Scientist: What is the target, and where does the binder sit?

Colleague: It is a Cytophagales response regulator with CheY-like receiver, AAA-type ATPase and DNA-binding domains. A 76-residue minibinder lays two helices against a largely hydrophobic patch on what appears to be the receiver domain. All structures and binding effects here are computed, not measured.

Scientist: The target sequence is MRKRVLIVEDDYFVRTLLNFLLKEQFEVVTVENGHKGLIWMDKGNLPDLILSDIDMPQLDGFDLLNHLKRSGYYRDIPVIMLTGFDDSATKDRCMTAGAAGCLTKPFNPPDLLKAINLVIDNHKQSVADA

Our first reference is the starting binder: PSEEERRRIRARLEDVAEFRGFLKRQRAIAKRKLAEYLAKGERYRIRIRGAQLRIMMIEMILRYVDRLERELNARL

Folding the sequences together gives this model.
Amino acid sequence: MRKRVLIVEDDYFVRTLLNFLLKEQFEVVTVENGHKGLIWMDKGNLPDLILSDIDMPQLDGFDLLNHLKRSGYYRDIPVIMLTGFDDSATKDRCMTAGAAGCLTKPFNPPDLLKAINLVIDNHKQSVADA
Amino acid sequence: PSEEERRRIRARLEDVAEFRGFLKRQRAIAKRKLAEYLAKGERYRIRIRGAQLRIMMIEMILRYVDRLERELNARL
Repeated sequence: MRKRVLIVEDDYFVRTLLNFLLKEQFEVVTVENGHKGLIWMDKGNLPDLILSDIDMPQLDGFDLLNHLKRSGYYRDIPVIMLTGFDDSATKDRCMTAGAAGCLTKPFNPPDLLKAINLVIDNHKQSVADA
Repeated sequence: PSEEERRRIRARLEDVAEFRGFLKRQRAIAKRKLAEYLAKGERYRIRIRGAQLRIMMIEMILRYVDRLERELNARL
């Protein structure tokens, strides 16, 4: 009964790190960009949570989030955004755009795991937190 | 602890050791890049900061991995 986390991250180091941190608790799928994430989902795959970097070339994390929220099929999948160290002001933008959470890099591994578990545990109540 | 639990812990320790090796290699790469960017000067300021932040993240994760390894060994 493992929950599935889709990680959208263009940086090989960060993808490898996130996979290591999460694979003990979750089924982990990684993709290099938002487009590949959408392809993966359009093949009939659904994650329980999406963990997406904001700062990606081509399709950034906000573009991905907006696309998901316009879809009746995908809009209820919670999205946690990861942001660069210098983007501390972005949290309000993430939450206004409909993200379930926003975390700043570098992240503390226990805090990352706690945030993911909290969002997954509160998934059916995420609308009330808006 | 049971023999099955000890096998799981040992497998986890091997995975942790492999990941520590990955982190050390990434740290070496980031340190080499930082030295190259510093030699090129102020026009590389953004890349210098990025390399510094990468090294800082790796150091933090290495401390977490060291603690995880100690906790796993204590359960054997």

How do Val16Leu, Ile61Leu and Tyr64Arg alter the interaction? Binder Val16 touches target Phe20, Ile61 meets target Leu17 and Pro109, and Tyr64 covers target Leu21, Pro109 and Pro110.

Colleague: The predicted interaction is greatly diminished. Leu16 keeps its contact, but Leu61 loses target Pro109 and Arg64 only grazes the prolines. A charge probably suits that nonpolar surface less than a ring does.

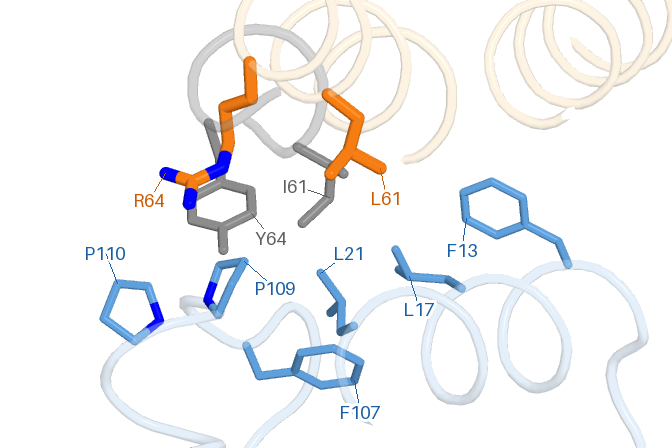
Tyr64Arg and Ile61Leu near target Leu17, Leu21 and Pro109, with old side chains gray, new ones orange and target residues blue. These views use one predicted model apiece and draw its polar contacts as dashes; the text goes by what most predictions agree on, which may be fewer bonds.

Scientist: Do Val16Tyr, Ile61Lys and Leu68Trp improve binding? The first two positions start as before, and binder Leu68 grazes target Phe20.

Colleague: No, a large predicted regression. No reliable pose emerges, so contacts cannot explain it, though burying lysine could be costly.

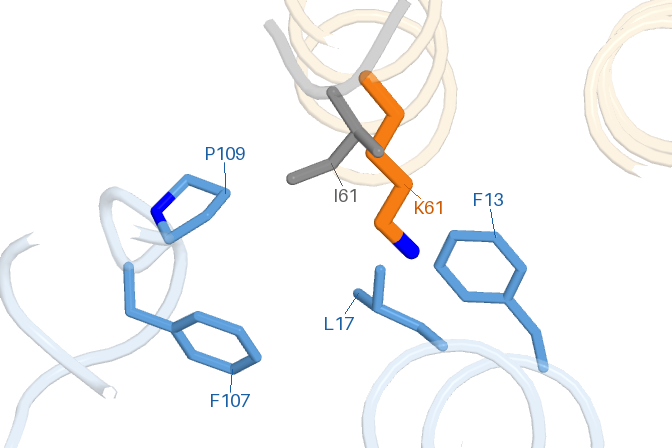
Ile61Lys, overlaid on the earlier pose, near target Leu17 and Pro109.

Scientist: Would ordering Asp15Phe, Phe22Asn and Met60Phe give me a better binder? Asp15 touches target Phe20 and pairs with Lys23, Phe22 meets target Tyr12, Phe13 and Thr16, and Met60 meets target Pro106 and Phe107.

Colleague: No, a far worse one is expected. Its placement is uncertain, so lost aromatic packing at binder position 22 is only a possible cause.

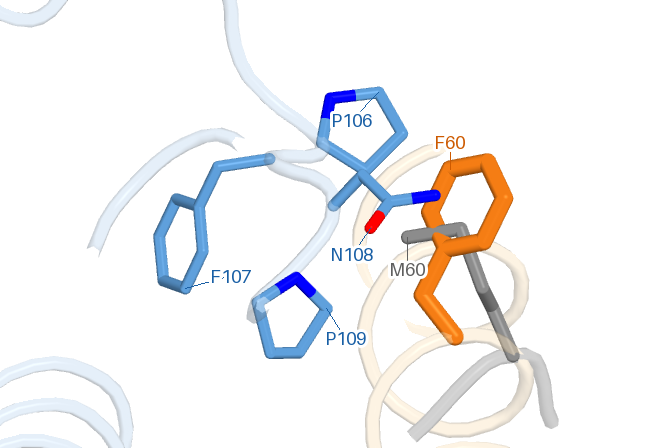
Met60Phe beside target Pro106 and Phe107.

Scientist: Do Arg12Glu and Tyr64Arg reduce the hold? Arg12 forms a salt bridge with target Glu24, and Tyr64 covers target Leu21, Pro109 and Pro110.

Colleague: Yes, the modelled hold drops sharply. Glu12 faces a like charge, Arg64 loses target Leu21, and the binder's first helix sheds some packing. Either substitution could be responsible.

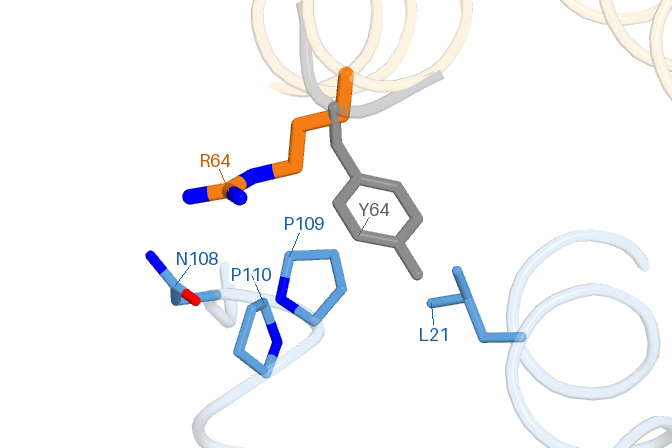
Tyr64Arg near target Leu21, Pro109 and Pro110.

Scientist: Rank Glu36Ser with Leu53Ile against the reference. Neither original residue consistently touches the target.

Colleague: They look equivalent in the predictions. Ser36 makes no steady contact and Ile53 just brushes target Pro106, so the interface changes little.

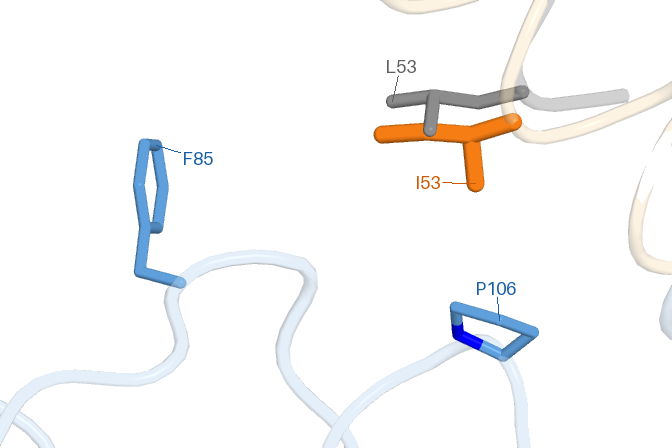
Leu53Ile near target Phe85 and Pro106.

Scientist: What do Arg54Asn and Ile61Leu do to the interaction? Arg54 pairs with target Asp11 and lies against Phe13, while Ile61 meets target Leu17 and Pro109.

Colleague: It is predicted to weaken. Asn54 loses both partners, and Leu61 trades target Pro109 for Leu21. The missing salt bridge plausibly contributes.

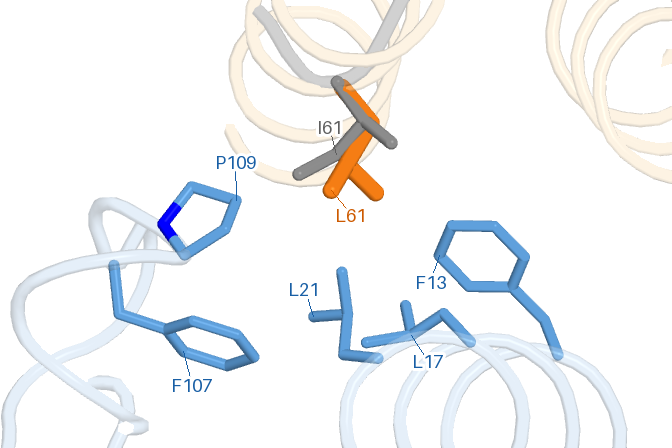
Ile61Leu among target Leu17, Leu21 and Pro109.

Scientist: Is the mutant with Arg12Glu, Phe22Trp and Met56Ile an improvement? Arg12 pairs with target Glu24, Phe22 meets target Tyr12, Phe13 and Thr16, and Met56 has no steady partner.

Colleague: No, computed binding is about the same. Trp22 keeps the ring's contacts and Ile56 stays clear. Since Glu12 is tolerated here, Tyr64Arg looks the likelier cause of their earlier joint loss.

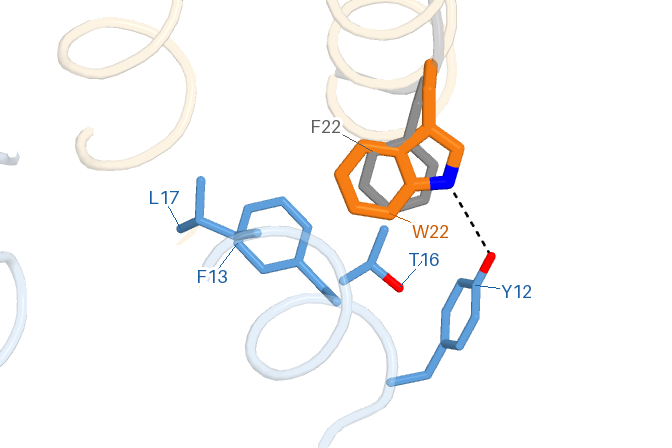
Phe22Trp against target Tyr12, Phe13 and Thr16.

Scientist: Would Phe19Met, Gln26His and Met56Ile make a better binder? Phe19 rests on target Thr16, Leu17 and Phe20, Gln26 touches target Phe13, and Met56 lacks a partner.

Colleague: Yes, a better one is predicted, and it becomes the reference. Met19 and His26 keep those partners, while Ile56 brushes target Pro106. Flexible methionine may fit more easily, but the contacts don't explain the gain.

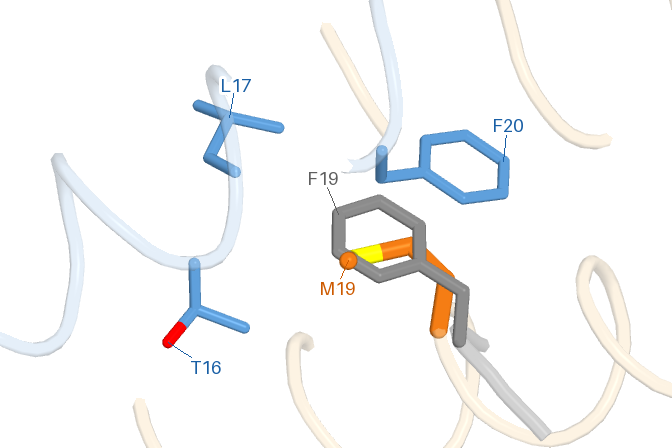
Phe19Met against target Thr16, Leu17 and Phe20.

Scientist: Do Arg12Met and Asp15Tyr loosen the hold? The originals form salt bridges with target Glu24 and Lys23, respectively.

Colleague: Yes, the predicted hold is reduced. Tyr15 lies against target Phe20 and Lys23, but both bridges vanish and binder Met19 loses target Leu17. The new packing apparently cannot compensate.

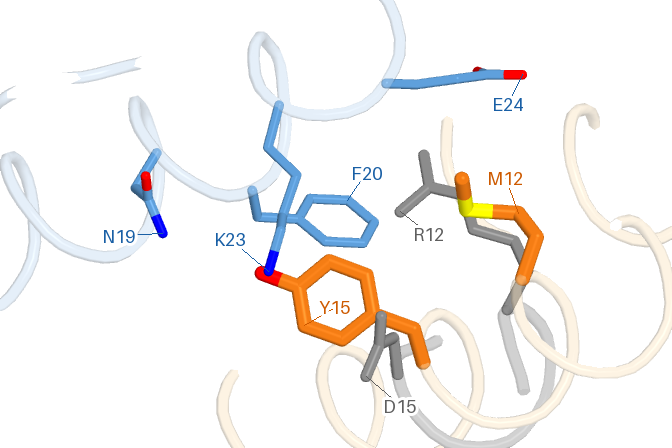
Asp15Tyr and Arg12Met near target Phe20, Lys23 and Glu24.

Scientist: Which binds more strongly, the reference or Arg12Ile with Met60Leu? Arg12 pairs with target Glu24, and Met60 now touches target Asn108.

Colleague: Neither, by prediction. Ile12 touches target Glu24 and Leu60 meets target Pro106. Binder Arg8 takes over the salt bridge, perhaps cushioning the change.

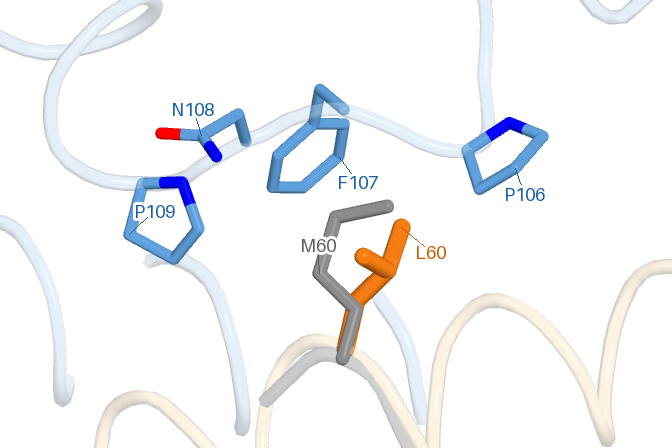
Met60Leu beside target Pro106 and Asn108.

Scientist: How do Met57Gln and Ile61Ala alter the interaction? Met57 touches target Leu17, Lys105, Pro106 and Phe107, and Ile61 meets target Leu17 and Pro109.

Colleague: The computed interaction is enhanced, making this the reference. Gln57 keeps most of the packing and hydrogen-bonds to the backbone of target Phe107. Ala61 retains target Leu17, and binder Leu53 and Ile56 settle onto target Pro106. Glutamine may anchor the loop while alanine makes room, though neither is tested alone.

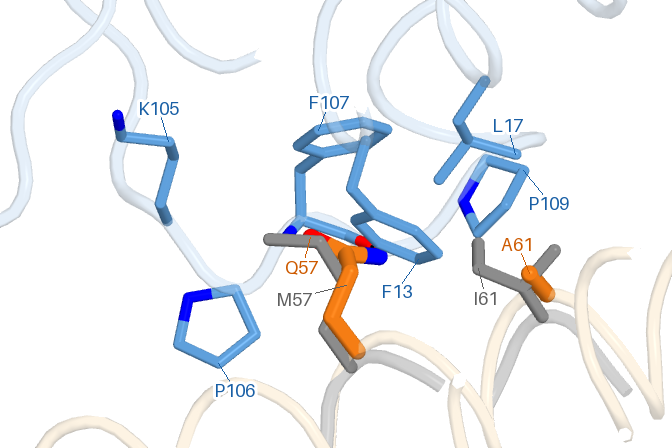
Met57Gln and Ile61Ala near target Leu17, Pro106 and Phe107.

Scientist: Are Phe22Ile and Leu23Lys an improvement? Both originals touch target Phe13, and Phe22 also reaches target Tyr12 and Thr16.

Colleague: No, a predicted regression. Lys23 hydrogen-bonds to target Thr16 and the Phe13 backbone, but Ile22 disengages and binder Met19 loses packing. The new bonds seem not to repay the lost hydrophobic contact.

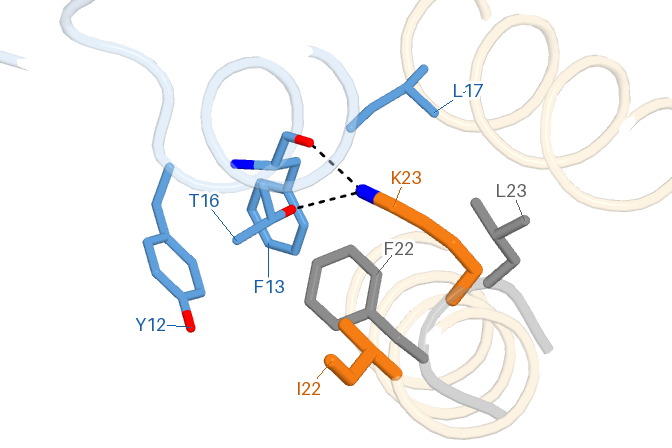
Leu23Lys and Phe22Ile near target Tyr12, Phe13 and Thr16.

Scientist: Would ordering Leu53Phe, Gln57Asp and Ile58Lys get me a better binder? The originals contact target Pro106, the Phe107 backbone and Phe13, respectively.

Colleague: No, a far worse one is expected. Phe53 and Lys58 still make contact, but Asp57 loses the backbone bond and binder Arg54 releases target Asp11 and Phe13. Aspartate lacks glutamine's hydrogen-bond donor, which may be part of the cause.

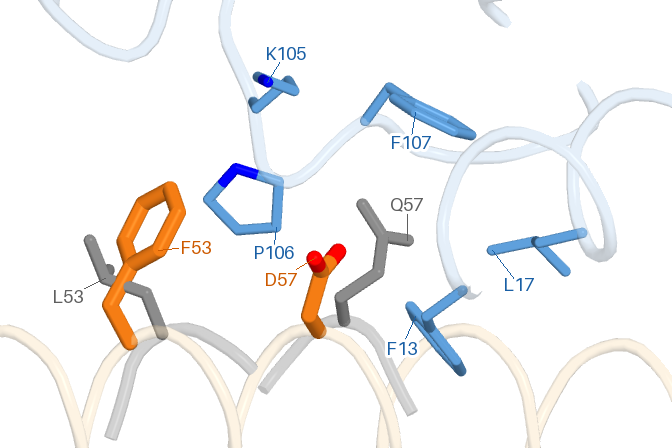
Gln57Asp and Leu53Phe near target Lys105, Pro106 and Phe107.

Scientist: Do Arg12Asn, Arg54Val and Gln57Thr reduce the hold? The originals pair with target Glu24, Asp11 and the Phe107 backbone, respectively.

Colleague: Yes, the modelled hold is greatly reduced. Both salt bridges and the backbone bond disappear, probably because the shorter side chains cannot reach.

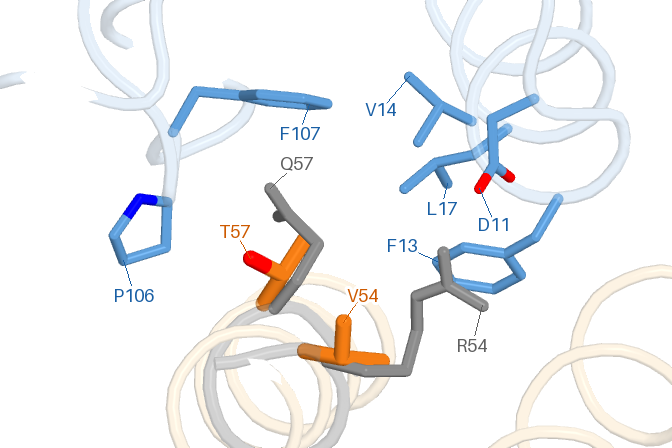
Gln57Thr and Arg54Val near target Asp11, Phe13 and Phe107.

Scientist: Rank the Asp15His, Met60Ile and Arg67Ile mutant against the reference. Asp15 pairs with target Lys23, Met60 rests on target Pro106, and Arg67 grazes target Pro110.

Colleague: Predicted binding is about equal. His15 lies against target Lys23, Ile60 skims the loop and Ile67 has no steady partner. The original contacts seem dispensable.

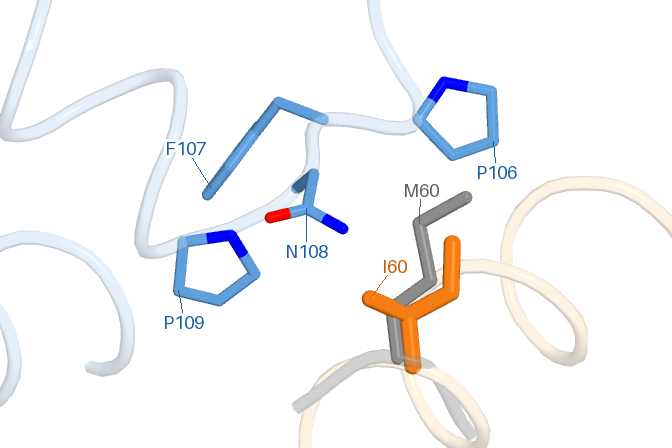
Met60Ile beside target Pro106 through Pro109.

Scientist: How do Ile58Val and Leu68Met affect the interaction? Ile58 sits against target Phe13, and Leu68 grazes target Phe20.

Colleague: The computed interaction is essentially unaltered. Val58 keeps its partner, and Met68 settles on target Phe20 as binder Val16 leaves it. These modest shifts may cancel.

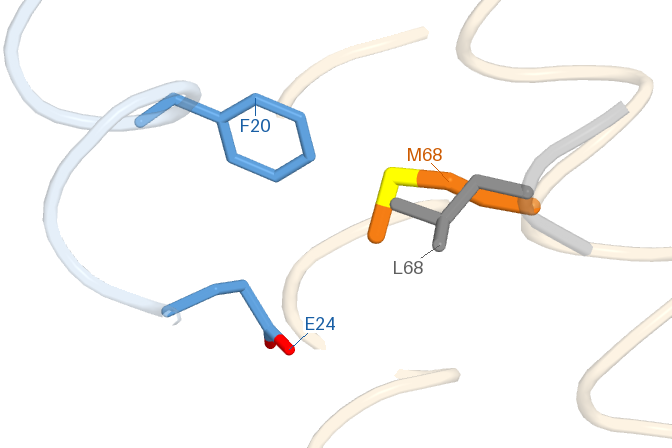
Leu68Met near target Phe20 and Glu24.

Scientist: Do Asp15Asn, Leu53Ser and Met60Glu improve binding? Asp15 pairs with target Lys23, and the other two rest on target Pro106.

Colleague: No, predicted binding is neither better nor worse. Asn15 and Ser53 make only glancing contact, while Glu60 hydrogen-bonds to target Asn108. These positions may be exposed enough to accept polar groups.

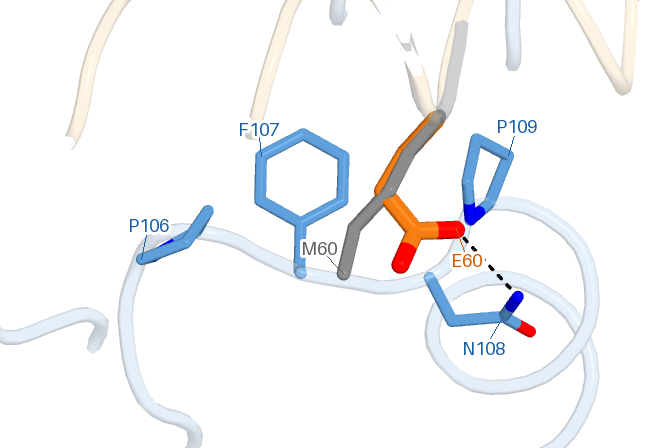
Met60Glu beside target Pro106 and Asn108.

Scientist: Which design is best overall?

Colleague: The one carrying Phe19Met, Gln26His, Met56Ile, Met57Gln and Ile61Ala, predicted to bind far better than the start: PSEEERRRIRARLEDVAEMRGFLKRHRAIAKRKLAEYLAKGERYRIRIRGAQLRIIQIEMALRYVDRLERELNARL

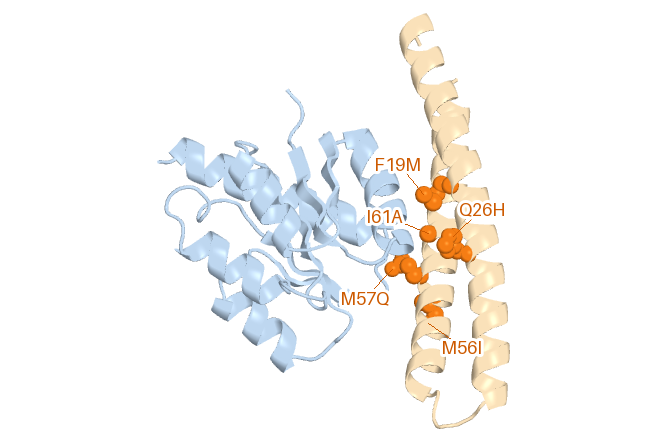
The final complex, with target pale blue, binder pale orange and substituted side chains as orange spheres.

Scientist: What does this target want from a binder?

Colleague: The predictions favor hydrophobic cover over target Phe13, Leu17 and Phe20, with an aromatic ring at binder position 22 and nonpolar residues at 19, 23 and 58. They also favor binder Tyr64 against target Leu21, Pro109 and Pro110, binder Arg54 reaching target Asp11, and binder Gln57 bonding to the target's Phe107 backbone, together with a small Ala61 on the binder.

Binder positions 12, 15, 53 and 60 look more forgiving. The predictions argue against removing the salt bridges at 12 and 15 together, shortening 54 or 57, losing the ring at 22, or putting positive charge at 23, 58, 61 or 64. Each preference is an inference from substitutions made in combination.